Researcher: How does an antibody grip a site where oily side chains and a tryptophan lie among lysines and loop backbone? It has to cover the nonpolar parts while giving the polar groups partners. The target is a bacterial polymerase nucleotidyl transferase domain-containing protein.

Target sequence: MIHMEKKHWKIVQSILSQYPYTFYAFGSRVKGTEKRFSELDLCFMEPIPGNVQAHIDEDFEESDLPFKVDIMNWNLIAPDFKKLIKKDLILIQKRKDGGSF

Starting antibody Fv: VH: EVQLVQSGAEVKKPGSSVKVSCKASGGNFRDYVISWVRQAPGQGLEWMGVIIPLNGRTNYAQKFQGRVTITADESTSTAYMELSSLRSEDTAVYYCARNDGVGVTGGFAYWGQGTLVTVSS VL: NFMLTQPHSVSESPGKTVTISCTRSSGDVDDYFFQWYQQRPGSAPTTVIYEDDKRPSGVPDRFSGSIDSSSNSASLTISGLKTEDEADYYCQSGDNFTSHIVFGGGTKLTVL

The two are predicted to dock like this:
């Protein structure tokens, strides 16, 4: 249900799998209104340390993806925008059992 | 372990509707992507549509657009498929199936046991 | 829209190797994932290959999947055939842009 080429999905999957967190997608690639180079919009709802998010952002910036990956903290999103995107959320990576925190 | 348990077999008359349930156990139901697939006697597998329980979004095969409604109830961890305006050609085993990945892959890791729906005049 | 074409039936002797093809009518096979399902009579399908070449836990390593760009097809290969492998096999792929899922017509494997 997320619109992108298989080779790009493999890159996204390879980056996100290094980070044991739950991620959701939304936006044009979920709605099917994307252009080829439309950004991939992601969010997370659990606490991810700011330095960890910066590493994730850097991994995407350094990748061979032909589009930007925009990663948002759900808890910092404006309420009106949350209402807009909530119906379009799709789980793309489920947190695995990581043991204790 | 993940299990998908479907409702029992049904016999329906032409023109009526049927609603098949698919109860999930194990895992977090919000993380599922649930498809419905049918198989007429002696025939192959035919995809009907999909639901994402997290937000209730659906996508239907064009053949069933307008006749199928797929829903999910997170509180009971149950997905439903309703097919209306039944014809004898709708006689089939109906499966629910879940993939463990994202919709991009389209693969089905787990299958329900199937529900036979017989449409006879 | 696209179709997936499989041979109607294949047969081979125990201990031998069989390959079942799945040809995509349009779109490059390298752009789409393929899955393979085994279905025994009276049973629900089970996944033997996902994402082209990955095996779910519990599936023997004698099951393998591959992609052939030149023939625009995916293949399921079963080595060391056993009588328990006798089943119907379905390939499945999708269209990432329409979010539609398509099954092949199925292949009946007979182990003689």
């Amino acid at each position: 249900m997320i619109h992108m080429e298989k080779k790009h999905w493999k890159i996204v999957q390879s980056i996100l799998s290094q980070y044991p967190y739950t991620f959701y997608a939304f936006g044009s690639r979920v709605k099917g209104t994307e252009k080829r180079f439309s950004e991939l919009d992601l969010c997370f709802m659990e606490p991810i340390p700011g330095n960890v998010q910066a590493h994730i952002d850097e991994d995407f910036e350094e990748s061979d993806l032909p589009f930007k990956v925009d990663i948002m903290n759900w808890n910092l999103i404006a309420p009106d925008f949350k209402k807009l995107i909530k119906k379009d959320l799709i789980l793309i990576q489920k947190r695995k059992d990581g043991g204790s925190f | 372990e993940v299990q998908l348990v479907q409702s029992g077999a049904e016999v329906k008359k032409p023109g009526s509707s049927v609603k098949v349930s698919c109860k999930a156990s194990g895992g977090n139901f919000r993380d599922y992507v649930i498809s419905w697939v049918r198989q007429a006697p002696g025939q192959g597998l035919e995809w009907m549509g999909v639901i994402i329980p997290l937000n209730g979004r659906t996508n239907y095969a064009q053949k069933f657009q307008g006749r199928v409604t797929i829903t999910a109830d997170e509180s009971t961890s149950t997905a439903y498929m309703e097919l209306s305006s039944l014809r004898s050609e709708d006689t089939a085993v109906y499966y629910c199936a879940r993939n463990d990945g994202v919709g991009v892959t389209g693969g089905f890791a787990y299958w329900g046991q199937g529900t036979l729906v017989t449409v006879s005049s | 829209n696209f179709m997936l074409t499989q041979p109607h039936s294949v047969s081979e002797s125990p201990g031998k190797t069989v390959t079942i093809s799945c040809t995509r009518s349009s779109g490059d096979v390298d752009d789409y994932f393929f899955q393979w399902y085994q279905q025994r009579p009276g049973s629900a399908p089970t996944t033997v290959i996902y994402e082209d070449d990955k095996r779910p836990s519990g599936v023997p390593d004698r099951f393998s999947g591959s992609i052939d760009s030149s023939s625009n097809s995916a293949s399921l290969t079963i080595s060391g055939l056993k009588t328990e492998d006798e089943a119907d096999y379905y390939c499945q792929s999708g269209d990432n842009f329409t979010s539609h899922i398509v099954f092949g017509g199925g292949t009946k494997l007979t182990v003689l």

Modeller: The structures and outcomes here are model predictions, so experiments might show something different. HC and LC mark the antibody's heavy and light chains, each numbered sequentially. At the start, HC I52, L54 and D31 rest on target I90, L89 and L91 respectively. HC V102, HC V104 and LC F33 meet target W9, and LC D52 forms a salt bridge with target K6.

Researcher: What does HC V102T with LC F97M do, in the two CDR3 loops?

Modeller: The pair is predicted to be harmless but no improvement, so the starting design remains the current lead. Threonine gives up valine's packing on target W9 and I92, while LC M97 gains a backbone hydrogen bond to target H3. The effects may cancel.

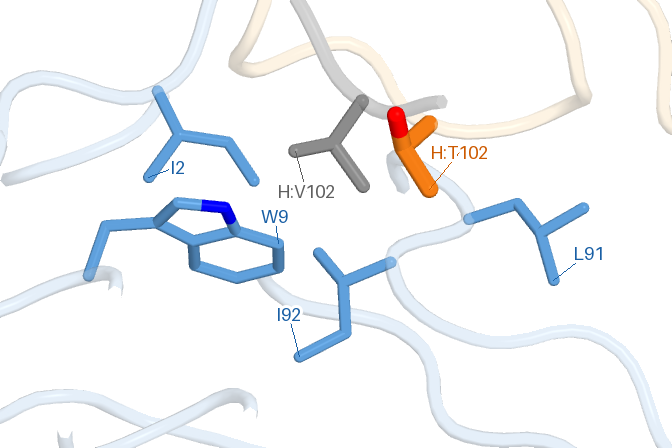
HC V102T, with the old side chain gray, the new one orange, and target I2, W9, L91 and I92 blue. In every panel, a dashed line is a polar contact in that particular model; some don't hold up in repeat predictions, and the text doesn't count them.

Researcher: And HC D31N and G103L with LC D52F?

Modeller: That mutant is expected to be a weaker binder. Its placement is uncertain, so the new contacts are unknown. Phenylalanine cannot keep the CDR-L2 salt bridge to target K6, a plausible cost, though either HC substitution could contribute.

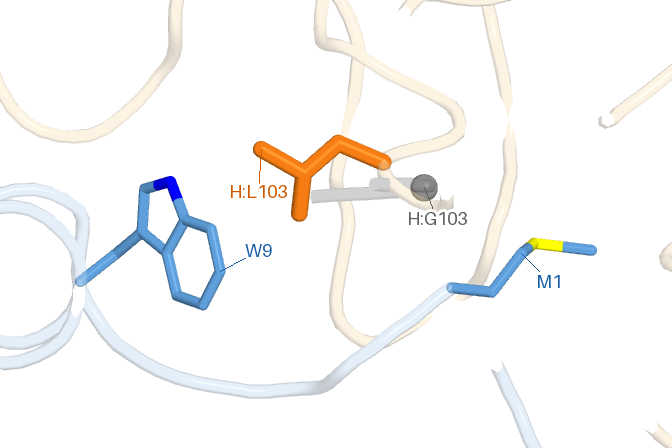
HC G103L laid onto the earlier design's pose, near target M1 and W9.

Researcher: How about HC N55R and V102G with LC T98F?

Modeller: These are predicted to be harmful, and no reliable complex emerges. In CDR-H2, HC N55 hydrogen-bonds to the backbone of target K87 and L89, a geometry the longer arginine may not match. Glycine also removes the side chain lying against target W9 and I92.

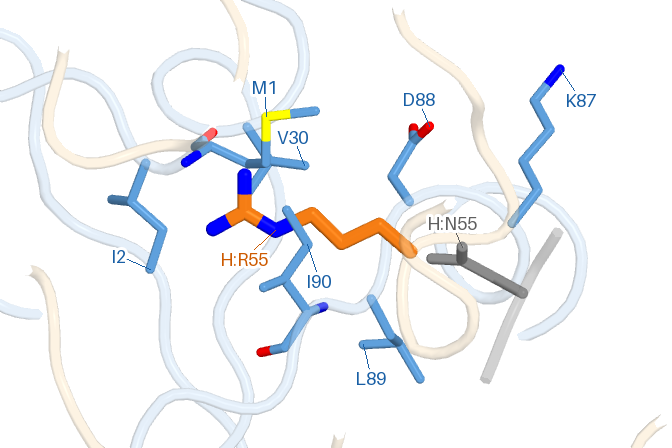
HC N55R overlaid on the earlier pose, beside target V30 and K87 through I90.

Researcher: HC R57K with LC D31E preserves both charges. How does it fare?

Modeller: It is a poorer predicted binder, with no dependable pose. HC R57 hydrogen-bonds to the backbone of target V30, and lysine may be an inadequate replacement for its broad guanidinium group. LC D31 only grazes target K6, but its substitution cannot be excluded as a cause.

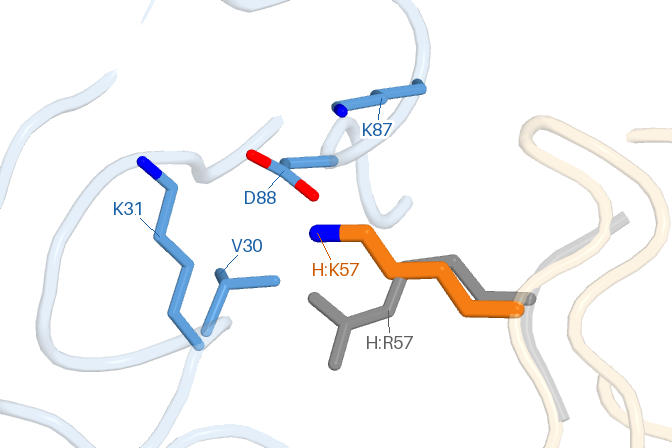
HC R57K placed on the earlier pose, with target V30, K31, K87 and D88.

Researcher: What about LC D31Q with S99E?

Modeller: This pair is predicted to be helpful and becomes the current lead. In CDR-L3, serine contacts target M1, whereas glutamate also reaches target H3 and hydrogen-bonds to it. LC Q31 stays at the margin, so the glutamate seems the likelier contributor.

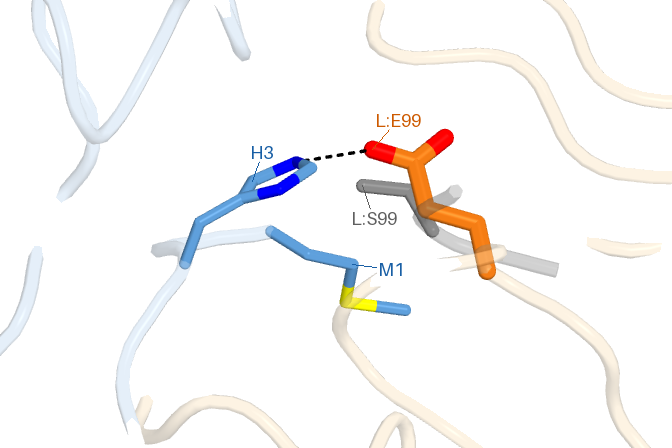
LC S99E beside target M1 and H3.

Researcher: And LC F97Y with I101R, both in CDR-L3?

Modeller: Predicted binding is about the same, and the current lead stays. Tyrosine sits more firmly against target H3 than phenylalanine does, and arginine brushes target M1 where isoleucine has no stable contact. Together these bring no evident benefit.

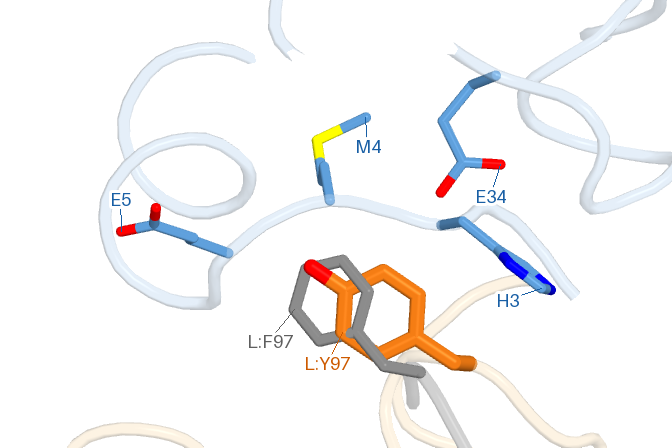
LC F97Y among target H3, M4, E5 and E34.

Researcher: What happens with HC N55V and LC Y32D?

Modeller: The mutant is expected to bind more weakly, and its orientation is unresolved. HC N55 lies against target K87, while LC Y32 in CDR-L1 has a backbone hydrogen bond to target K6. Losing the polar amide or the aromatic ring could unsettle those loops.

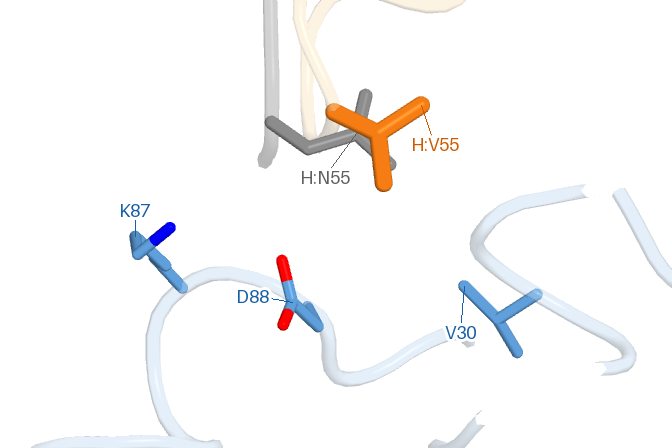
HC N55V near target V30, K87 and D88.

Researcher: And LC D30P with Y32E, within CDR-L1?

Modeller: They are predicted to be harmful, without a trustworthy structure. Proline could distort the loop facing target K6. Both mutants that replace LC Y32 with an acid lose ground, suggesting that a nearby lysine does not guarantee a benefit, although neither isolates the substitution.

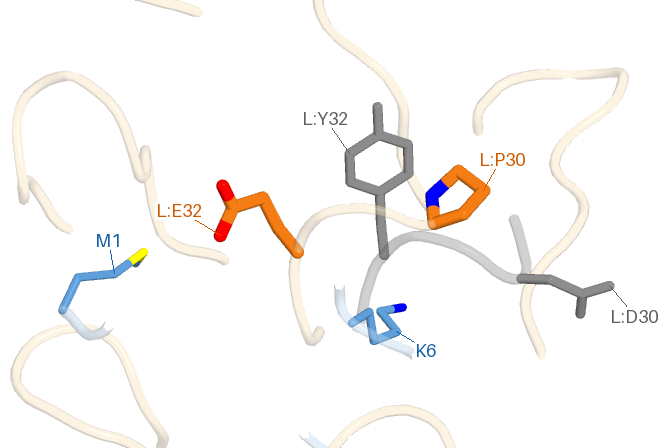
LC Y32E and D30P with target M1 and K6.

Researcher: How does LC Q31D with F97L compare?

Modeller: It is a poorer predicted binder. LC Q31 only skims target E5 and K6, and LC F97 is similarly loose against target H3, M4 and E34. With the mutant's placement uncertain, these contacts do not explain the loss.

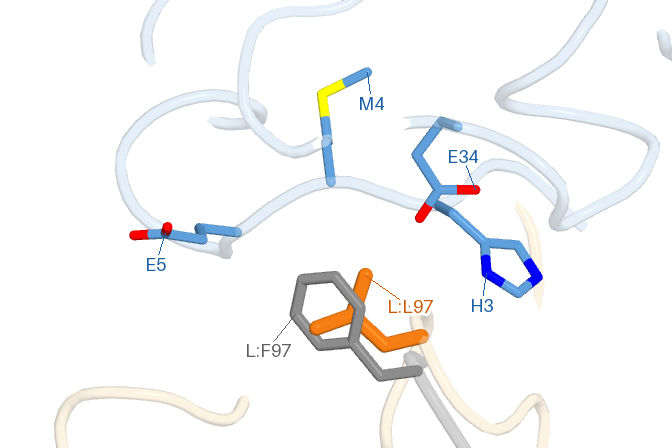
LC F97L beside target H3, M4, E5 and E34.

Researcher: What of HC D31N with R57Y?

Modeller: Expect a far weaker binder, for which the model settles on no pose. Tyrosine may fail to reproduce arginine's hydrogen bond to the target V30 backbone, while asparagine removes a CDR-H1 charge beside target L91. Both positions also change in earlier weaker mutants, so their effects remain entangled.

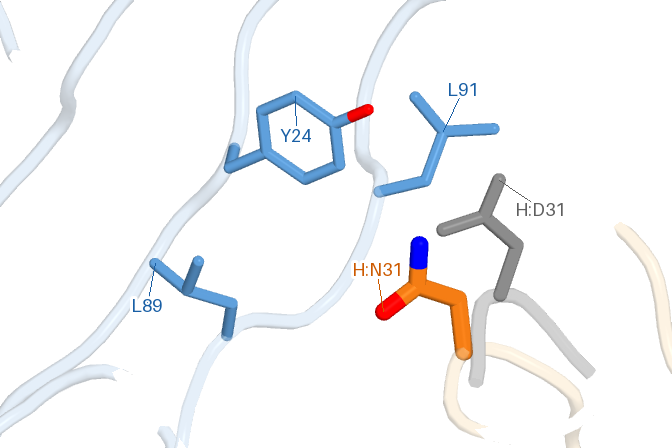
HC D31N superimposed on the earlier pose, near target Y24, L89 and L91.

Researcher: And HC L54M with LC F33Q and E99Q?

Modeller: That combination is predicted to be very harmful, leaving the complex poorly defined. LC F33 lies across target K6, W9 and K10, and glutamine is probably a poor substitute for a ring against tryptophan and lysine's hydrocarbon stems. The other substitutions may disturb contacts with target L89 and I90, and with M1 and H3.

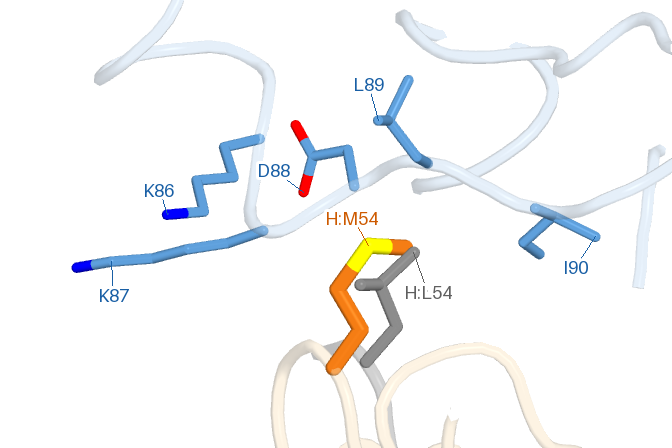
HC L54M laid onto the earlier pose, alongside target K86 through I90.

Researcher: What does HC N55Q with LC Q31D give?

Modeller: A better predicted binder, which becomes the current lead. The local contacts do not explain it: asparagine's packing on target K87 gives way to glancing contact with V30 and D88, and the restored LC D31 remains peripheral. Elsewhere, LC N96 gains a backbone hydrogen bond to target H3, perhaps through a small shift in the complex.

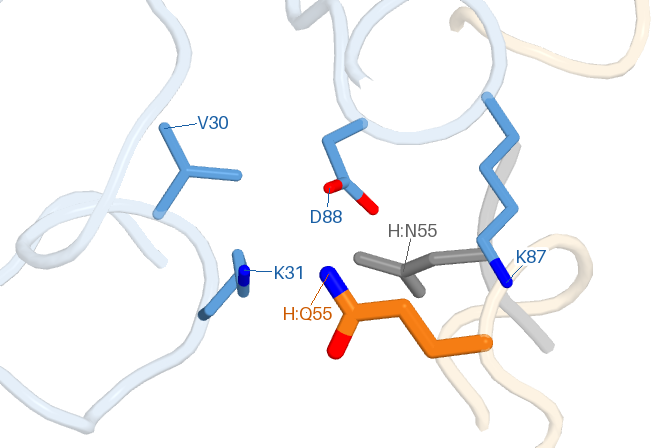
HC N55Q with target V30, K31, K87 and D88.

Researcher: How about HC G106F with LC D30G and F97W?

Modeller: These are predicted to be helpful, and all carry into the current lead. In CDR-H3, phenylalanine reaches target M1 where glycine has no lasting contact. Tryptophan keeps the packing on target H3, M4 and E5 with a larger ring, and LC G30 stays marginal. Hydrogen bonds appear between HC D31 and target Y24, and between the backbones of HC G103 and target I2. The gains apparently outweigh HC V102 losing target I92 and LC E99 losing target H3.

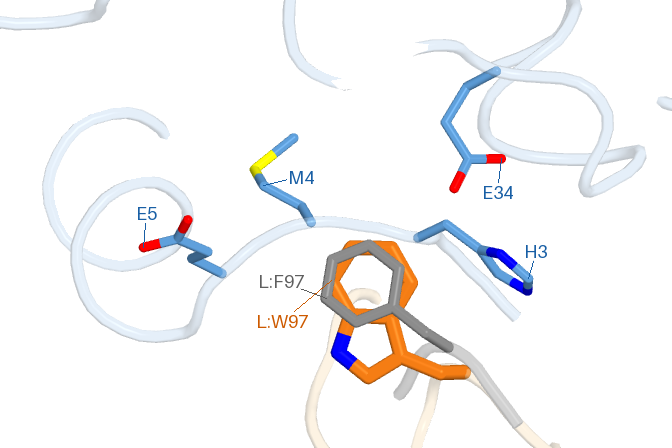
LC F97W among target H3, M4, E5 and E34.

Researcher: And HC V104I with LC G30D and W97L?

Modeller: This mutant is expected to be a weaker binder. Isoleucine keeps target W9 but trades M4 for I2, and leucine falls short of target E5. Hydrogen bonds from HC D31 to target Y24 and from HC Q55 to the target D88 backbone also disappear, despite some added packing nearby. Both mutants carrying LC L97 fare worse, hinting that its branched shape fits poorly.

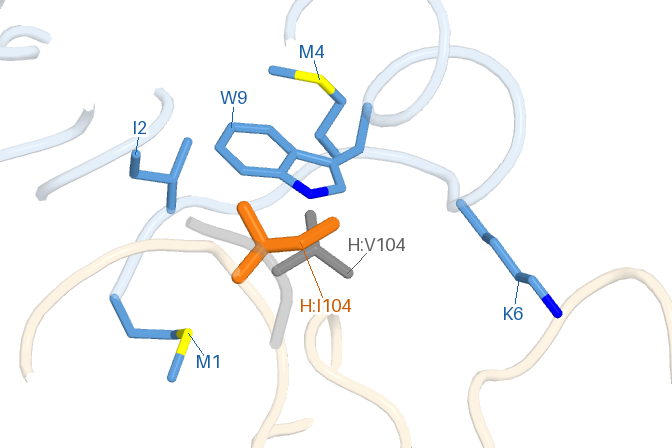
HC V104I near target M1, I2, M4, K6 and W9.

Researcher: What about HC L54M with LC D31A?

Modeller: The pair is predicted to be harmless, and the current lead is unchanged. Methionine covers target L89 as leucine does, and alanine, like aspartate, hardly meets target K6. This suggests that the earlier large loss involving HC L54M owes more to its LC companions.

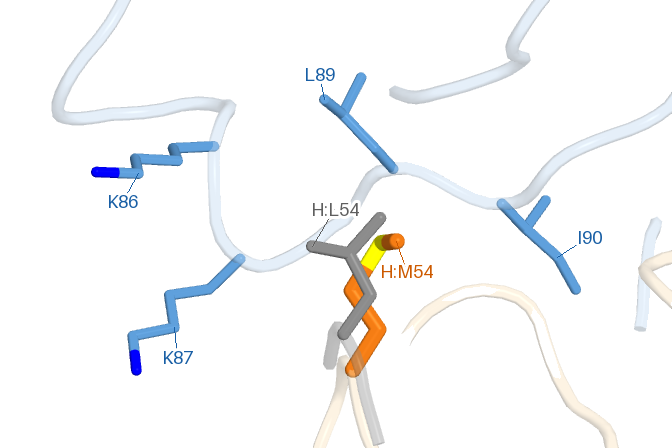
HC L54M beside target K86, K87, L89 and I90.

Researcher: How do HC G101R and LC F33W fare?

Modeller: They make a poorer predicted binder. Tryptophan retains phenylalanine's contacts with target K6, W9 and K10, while arginine adds only a faint approach to target Q13. The contacts offer no clear cause, though extra bulk or positive charge may be unwelcome.

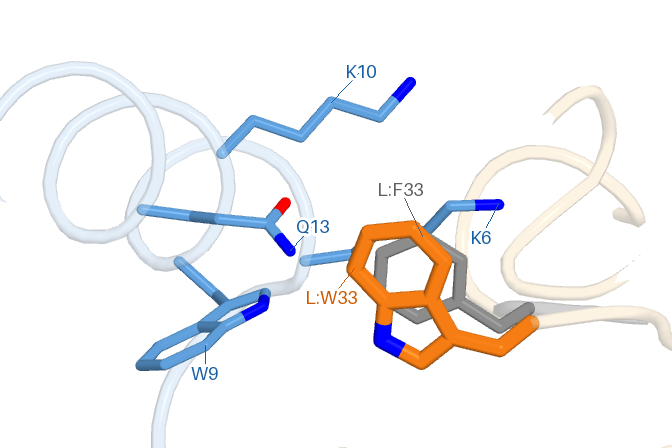
LC F33W with target K6, W9, K10 and Q13.

Researcher: And LC G94A with H100I, in CDR-L3?

Modeller: This mutant is expected to be a far stronger binder and becomes the current lead. Alanine adds packing on target M1 that glycine lacks, while LC position 100 has no consistent target contact before or after. Farther away, HC I52, L54 and D100 gain packing on target I90, Y24 and K94 respectively. The pair may reshape the loop and reseat the antibody, but neither substitution can take sole credit.

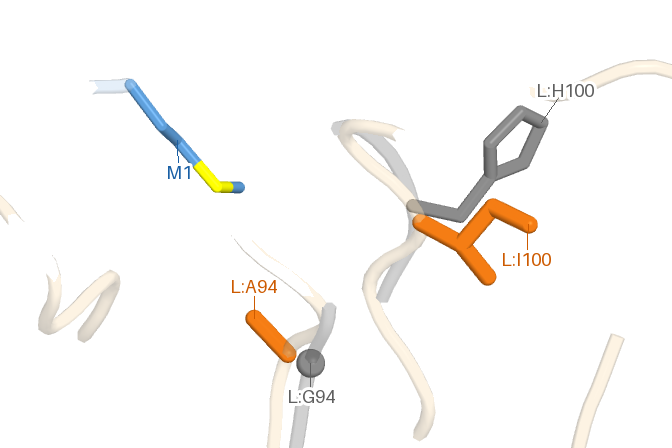
LC G94A and H100I with target M1.

Researcher: Which design comes out best overall?

Modeller: That one, a far better predicted binder than the start. It carries HC N55Q and G106F, plus LC D30G, G94A, F97W, S99E and H100I.

Final design: VH: EVQLVQSGAEVKKPGSSVKVSCKASGGNFRDYVISWVRQAPGQGLEWMGVIIPLQGRTNYAQKFQGRVTITADESTSTAYMELSSLRSEDTAVYYCARNDGVGVTFGFAYWGQGTLVTVSS VL: NFMLTQPHSVSESPGKTVTISCTRSSGDVGDYFFQWYQQRPGSAPTTVIYEDDKRPSGVPDRFSGSIDSSSNSASLTISGLKTEDEADYYCQSADNWTEIIVFGGGTKLTVL

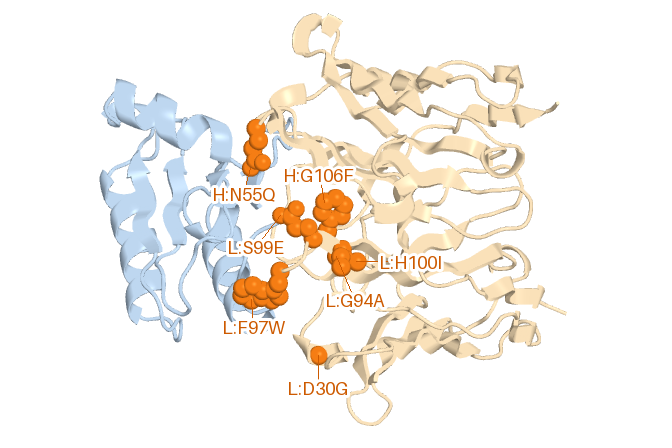
The whole final complex, with the target pale blue, the binder pale orange and side chains that differ from the start as orange spheres.

Researcher: So what does this target want from a binder?

Modeller: The predictions favor enclosing its N-terminal segment. Target M1 is surrounded by nonpolar side chains, including aromatic HC F106, small LC A94, HC V102 and LC I101. HC G103 and the polar LC N96 and E99 hydrogen-bond to that segment's backbone, while the broad ring of LC W97 covers target H3 through E5.

On the adjoining helix, they favor phenylalanine at LC 33 and compact HC V104 against target W9, with acidic LC D52 paired to target K6. Around target Y24 and K87 through L91, they favor nonpolar HC I52 and L54 flanked by the hydrogen-bonding HC D31 and Q55.

LC 31 appears tolerant, and HC 54 accepts methionine. The predictions discourage replacing HC R57, HC D31, LC F33 or LC D52, putting an acid at LC 32, or putting leucine at LC 97. Because these substitutions all come in combinations, each caution remains an inference.